Side-chain swaps in a minibinder against a Marinobacter ZrgA protein

The target is a ZrgA family zinc uptake protein from Marinobacter.

Target sequence: MKFSAPLAFAGIFALGFHCVPALAQQNLQAHQHGRAELQLAIAGEQIDLLLLTPAYNLVGFEHPPRSTEQHQTVDSATAWLERTALVNTDKQQCAPMQSDVQTSWNDEHTEHHDHGHDHAGHSDIEITQRLHCPGLTDATELETGLFGRFPGLEQLNTQWVGPNGQNAARLTPGEHRFKIAR

Starting binder: RRLIRLAQELFQLFKQLFQLLVDEFKRENRFDGDDDDERDRFYKRIFEPFLEGFRGLLRGLRERRKRKR

All structures and binding effects here were predicted from computer models, and none was measured.

The first mutant carried Q12→F and K15→Y in the binder's first helix. Q12 had hydrogen-bonded to target Q159, while K15 lay against Q159 and bonded to Q166. Its predicted grip was about the same as the starting design's, which remained the baseline. Both rings found target surface, F12 at Q26, Q39 and Q159, and Y15 at Q159, V161, Q166 and N167, but the extra packing may only have offset lost side-chain hydrogen bonds.

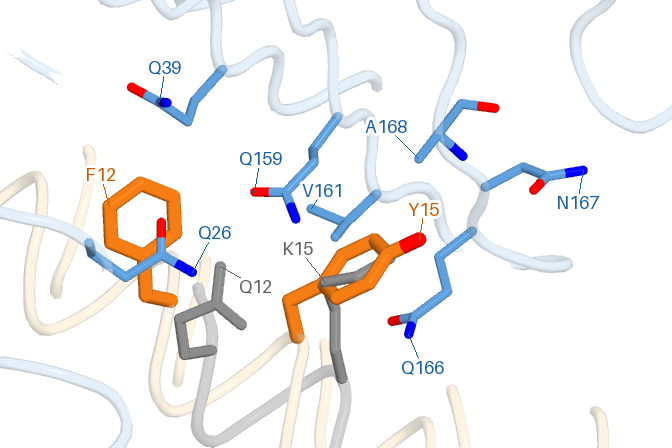
Binder K15→Y and Q12→F near target Q39, Q159, V161 and Q166, with old side chains gray, new ones orange and target residues blue. The close-ups each come from a single predicted structure, whose polar contacts are dashed; some don't hold up in repeat predictions, and the text doesn't count them.

Next came I4→V, Y43→Q and R65→G. I4 had touched target L50 and E126, Y43 had covered the target's G162 to G165 turn, and R65 had formed salt bridges with target E82 and D100. The computed result was a gain, and all three swaps entered the baseline. V4 sat against L52 and E126, Q43 kept only P163, and G65 made almost no contact. Smaller residues may have let the helices seat better, since binder F18 and L58 gained contacts, but no single swap could be credited.

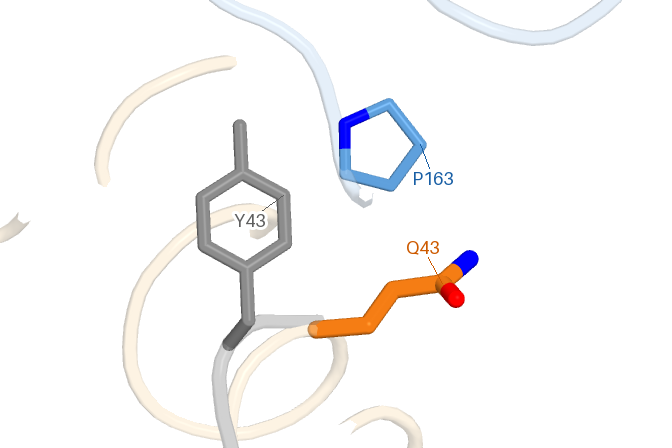
Binder Y43→Q beside target P163, with the old binder overlaid on the new pose.

F14→E and L58→S changed one residue in each helix. F14 had rested on target V161, and L58 on D48, L50 and T128. Binding was expected to be far weaker than the baseline's, and the mutant was dropped. It could not be placed reliably on the target, so its contacts were unknown. Losing two hydrophobic side chains probably undermined the interface, the helix pairing or both.

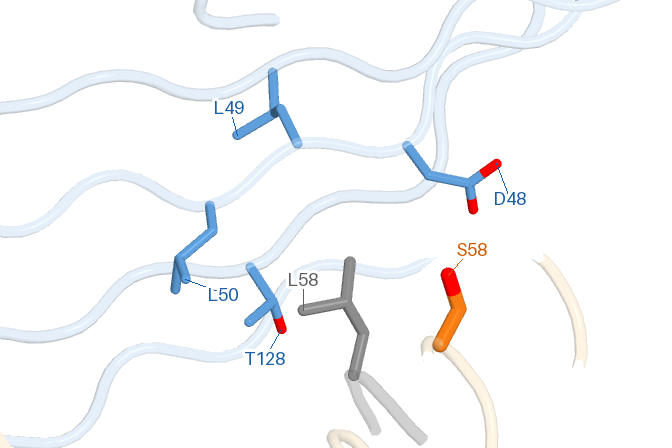
Binder L58→S near target D48, L50 and T128, with the mutant overlaid on the earlier pose.

The next pair was R1→S and K15→M. R1 had by now only grazed target E126, and K15 lay across Q159, V161 and Q166, bonding to Q166 and the N167 backbone. The prediction was favorable, and both swaps were carried forward. S1 hydrogen-bonded to E126 through side chain and backbone, while M15 covered the lysine's patch and made a backbone bond to Q166. Either a better-seated N-terminus or an uncharged chain over V161 could have helped.

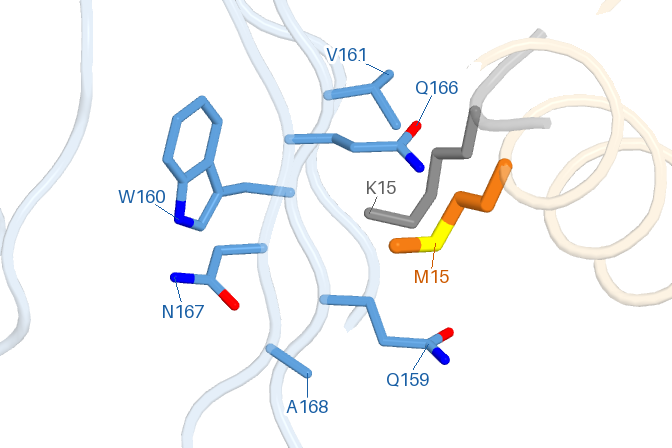
Binder K15→M among target Q159, V161, Q166 and N167.

R55→N and L61→S were both in the second helix. R55 had formed a salt bridge with target D48, and L61 a backbone hydrogen bond with Q102. The modelled grip was far looser, so the baseline stood. Both new residues scarcely reached the target, the binder shifted, and its R59 ended up near the like-charged target R130. Losing the salt bridge was a plausible cause, though S61 may have shared the blame.

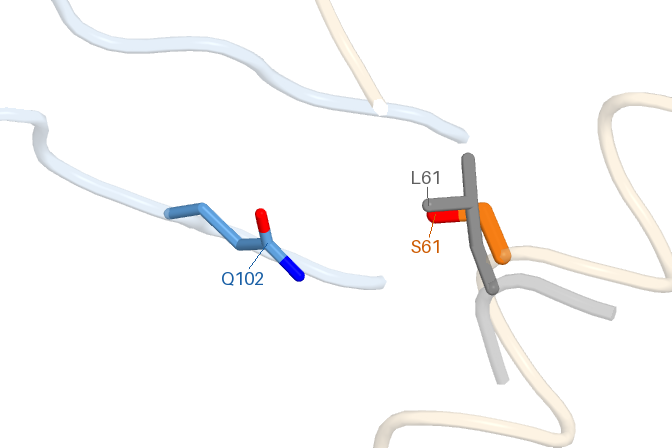
Binder L61→S near target Q102, with the old binder overlaid on the new pose.

Then came F54→W and L61→I. F54 had sat on target A41 and D48, and L61 had its backbone bond to Q102. Against the baseline this was a predicted gain, and both swaps were kept. W54 spread across Q39, A41, D48, L49 and L50, while I61 preserved the backbone bond. The larger ring probably filled the space over the target's strands better, outweighing a few contacts lost elsewhere, although it was never tested without I61.

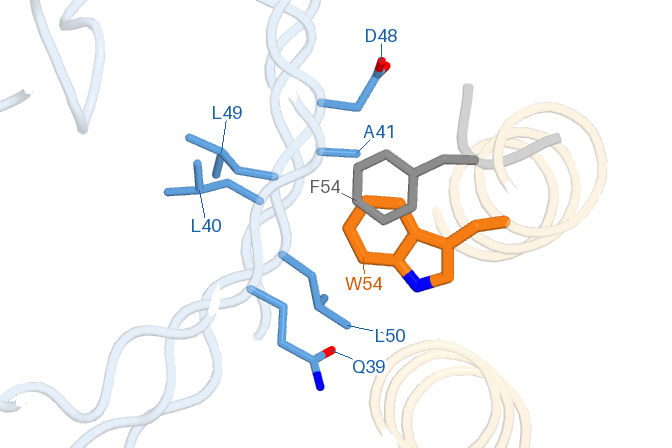
Binder F54→W over target Q39, A41, D48, L49 and L50.

The following mutant combined Q8→R, V22→R and N29→R. Binder Q8 had lain against target Q39 with a backbone hydrogen bond, and the other two had no lasting target contact. Expected binding was on par with the baseline, which was retained. R8 added a salt bridge to E37 and touched L52, while R22 and R29 stayed clear. Binder V4 and L58 both lost target L50, possibly cancelling any benefit.

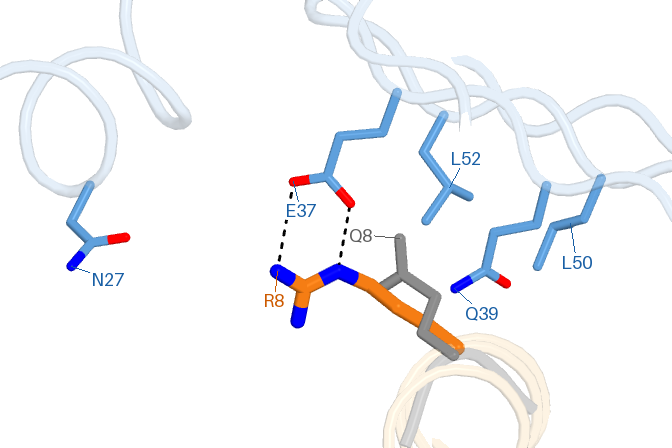
Binder Q8→R near target E37, Q39, L50 and L52.

E9→W, F18→T and E28→I followed. Of these binder residues, only F18 had steadily touched the target, at G165 and Q166. The swaps had no clear predicted effect and were not kept. The pose moved, with W9 reaching target A24, T18 holding only Q166 and I28 touching nothing consistently. A ring at position 18 seemed dispensable, at least in this combination.

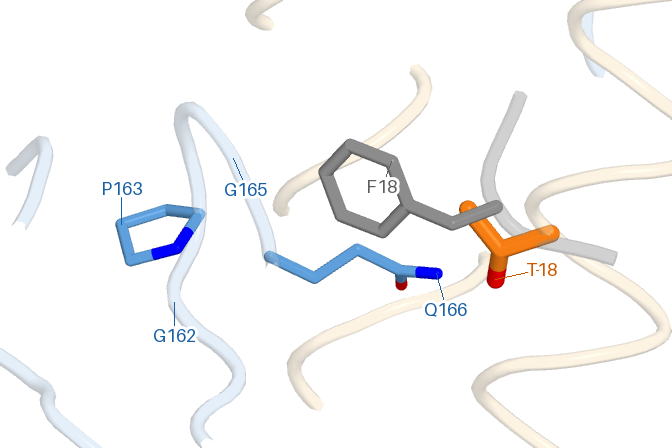
Binder F18→T beside target G165 and Q166.

Q8→R was also paired with P49→A. Binder Q8 had its contact with target Q39, whereas P49 had no steady partner. The computed grip was neither tighter nor looser, leaving the baseline unchanged. R8 again bridged to E37 and A49 stayed off the target, but the binder shifted, and its F18 and Q43 lost hold of the target's P163 to Q166 stretch. One set of contacts may simply have been traded for another.

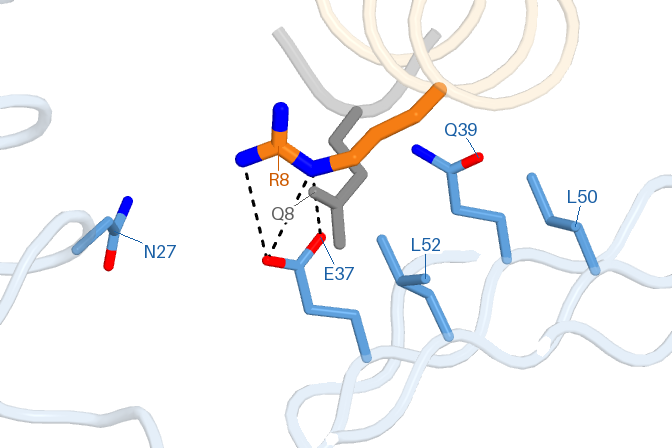
Binder Q8→R with target E37, Q39 and L52.

Another mutant carried S1→N and I61→N. The old residues had made backbone hydrogen bonds, S1 to target E126 and I61 to Q102. The predicted outcome was a loss, so neither swap was adopted. In a shifted pose, N1 still bonded to E126, now by its side chain, and N61 kept the bond to Q102. The contacts did not explain the drop, though asparagine's poor helix propensity may have mattered at 61.

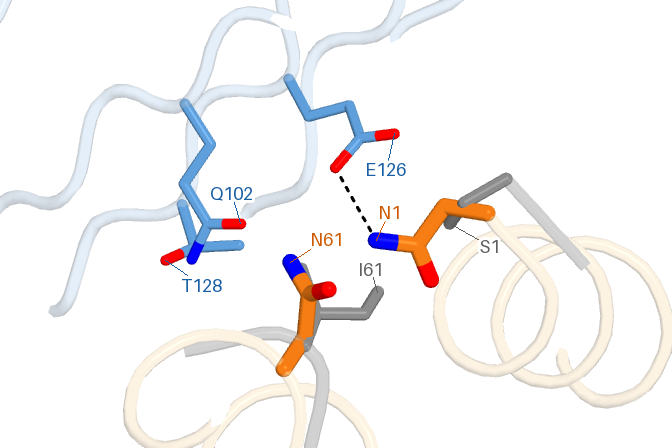
Binder I61→N and S1→N near target Q102, E126 and T128.

Q8→R then appeared with K66→R, replacing the glutamine on target Q39 and a lysine with no regular target contact. Binding was expected to match the baseline's, and the mutant was set aside. The R8 salt bridge to E37 formed once more and R66 stayed free, while the pose shifted and binder L58 lost target L50. That bridge had yet to bring a net gain in any combination, perhaps because water competes well for exposed charges.

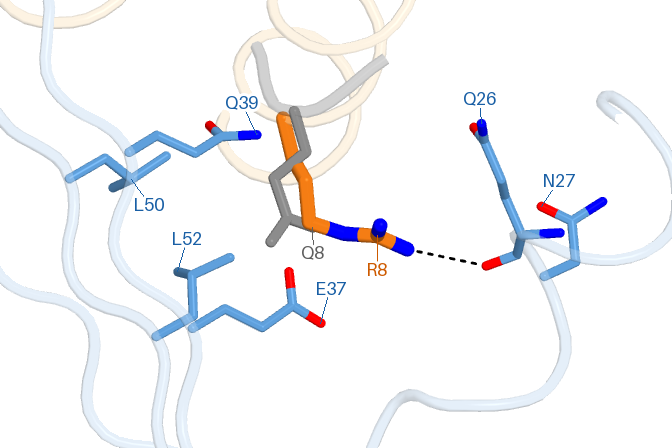
Binder Q8→R alongside target E37, Q39, L50 and L52.

F50→L and L51→F exchanged neighbors in the binder's second helix. F50 had pressed on target V161, while L51 only brushed A41, A43 and D48. The prediction was strongly unfavorable, and the baseline stayed. Neither new residue held a target contact, the binder moved, and its M15 also came off V161. Since the composition was unchanged, the placement of the ring probably mattered, either for covering V161 or for packing the helices together.

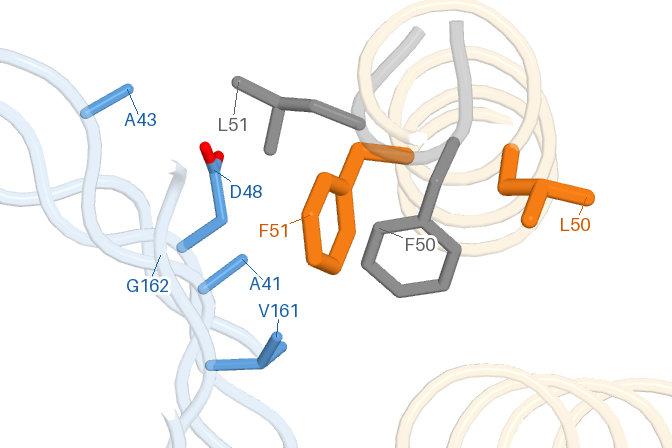
Binder L51→F and F50→L near target A41, A43, D48 and V161.

E9→D, F18→W and L20→N came next. Binder F18 had lain on target G165 and Q166, while E9 and L20 had no stable contacts. The modelled grip was essentially unchanged, and the swaps were left out. W18 touched P163 and Q166 and hydrogen-bonded to the G162 backbone, while D9 and N20 stayed unengaged. With both threonine and tryptophan tolerated, position 18 looked like a forgiving edge.

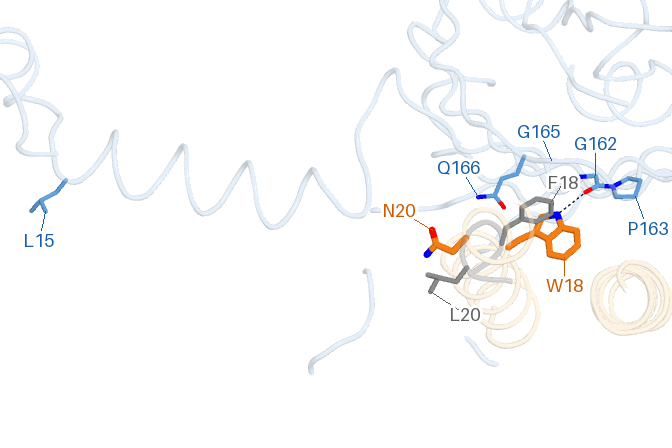
Binder F18→W and L20→N, with target L15, G162, P163, G165 and Q166.

R5→W and Q16→D replaced two first-helix residues that had no persistent target contact in the baseline. The computed result was a wash, and neither was kept. The pose shifted and W5 touched target L23, while D16 found no partner. L23 lies in the target's N-terminal stretch, which may be too flexible to reward extra packing.

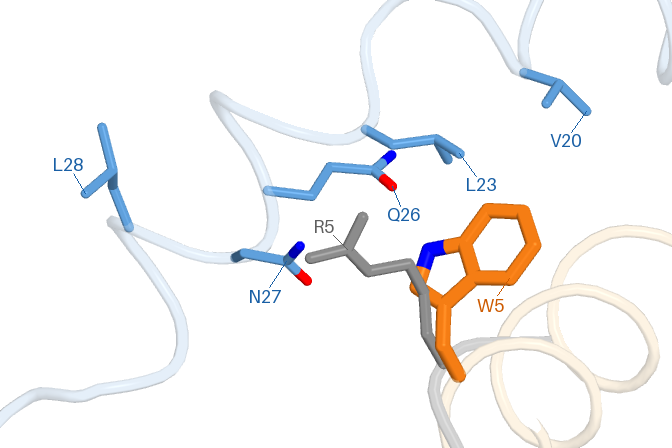
Binder R5→W near target V20, L23 and L28.

M15→R was combined with I61→Q. M15 had covered target Q159, V161, Q166 and N167, and I61 had its backbone bond to Q102. Expected binding was level with the baseline's, so nothing changed. R15 still lay on Q159 and V161 and bonded to Q166, while Q61 added hydrogen bonds to Q102 and E126. Both sites apparently accepted a long polar side chain, unless the two effects cancelled.

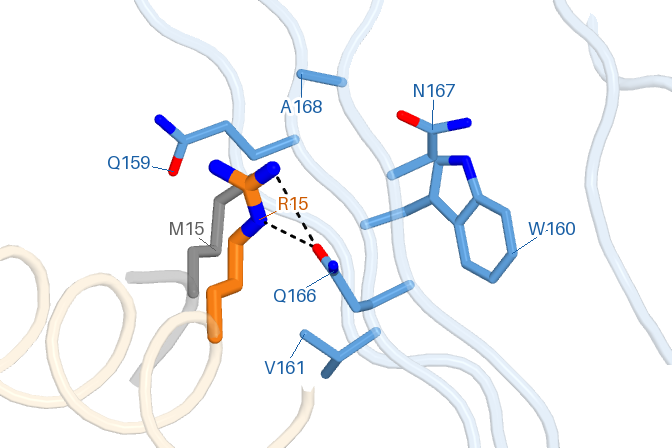
Binder M15→R against target Q159, V161 and Q166.

The best design overall carried R1→S, I4→V, K15→M, Y43→Q, F54→W, L61→I and R65→G. It was predicted to bind far better than the start, with a confidently modelled interface.

Final binder: SRLVRLAQELFQLFMQLFQLLVDEFKRENRFDGDDDDERDRFQKRIFEPFLEGWRGLLRGIRERGKRKR

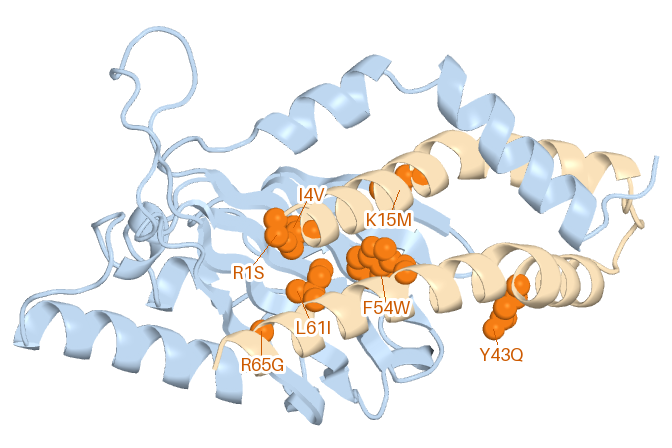
The final complex, with the target pale blue, the binder pale orange and side chains that differ from the start as orange spheres.

For this target, the predictions favor hydrophobic cover over its strands. Binder F11, F47 and F50 gathered around target V161, with M15 alongside, although F11 and F47 were never varied. They also favor tryptophan at binder 54 over target A41 and L50, leucine at 58 beside it, and arginine at 55 paired with target D48. At the rim, binder S1 bonded to target E126, and the untested R62 to Q98 and T128. Binder position 61 did well with isoleucine and tolerated glutamine, and positions 8, 15 and 18 allowed some variety.

The predictions argue against making binder 14 and 58 polar together, moving the ring from 50 to 51, or giving up R55. Both mutants with a short polar residue at 61 also fared worse, though each had a second swap. Extra salt bridges and bulky side chains at the edges brought no clear predicted benefit.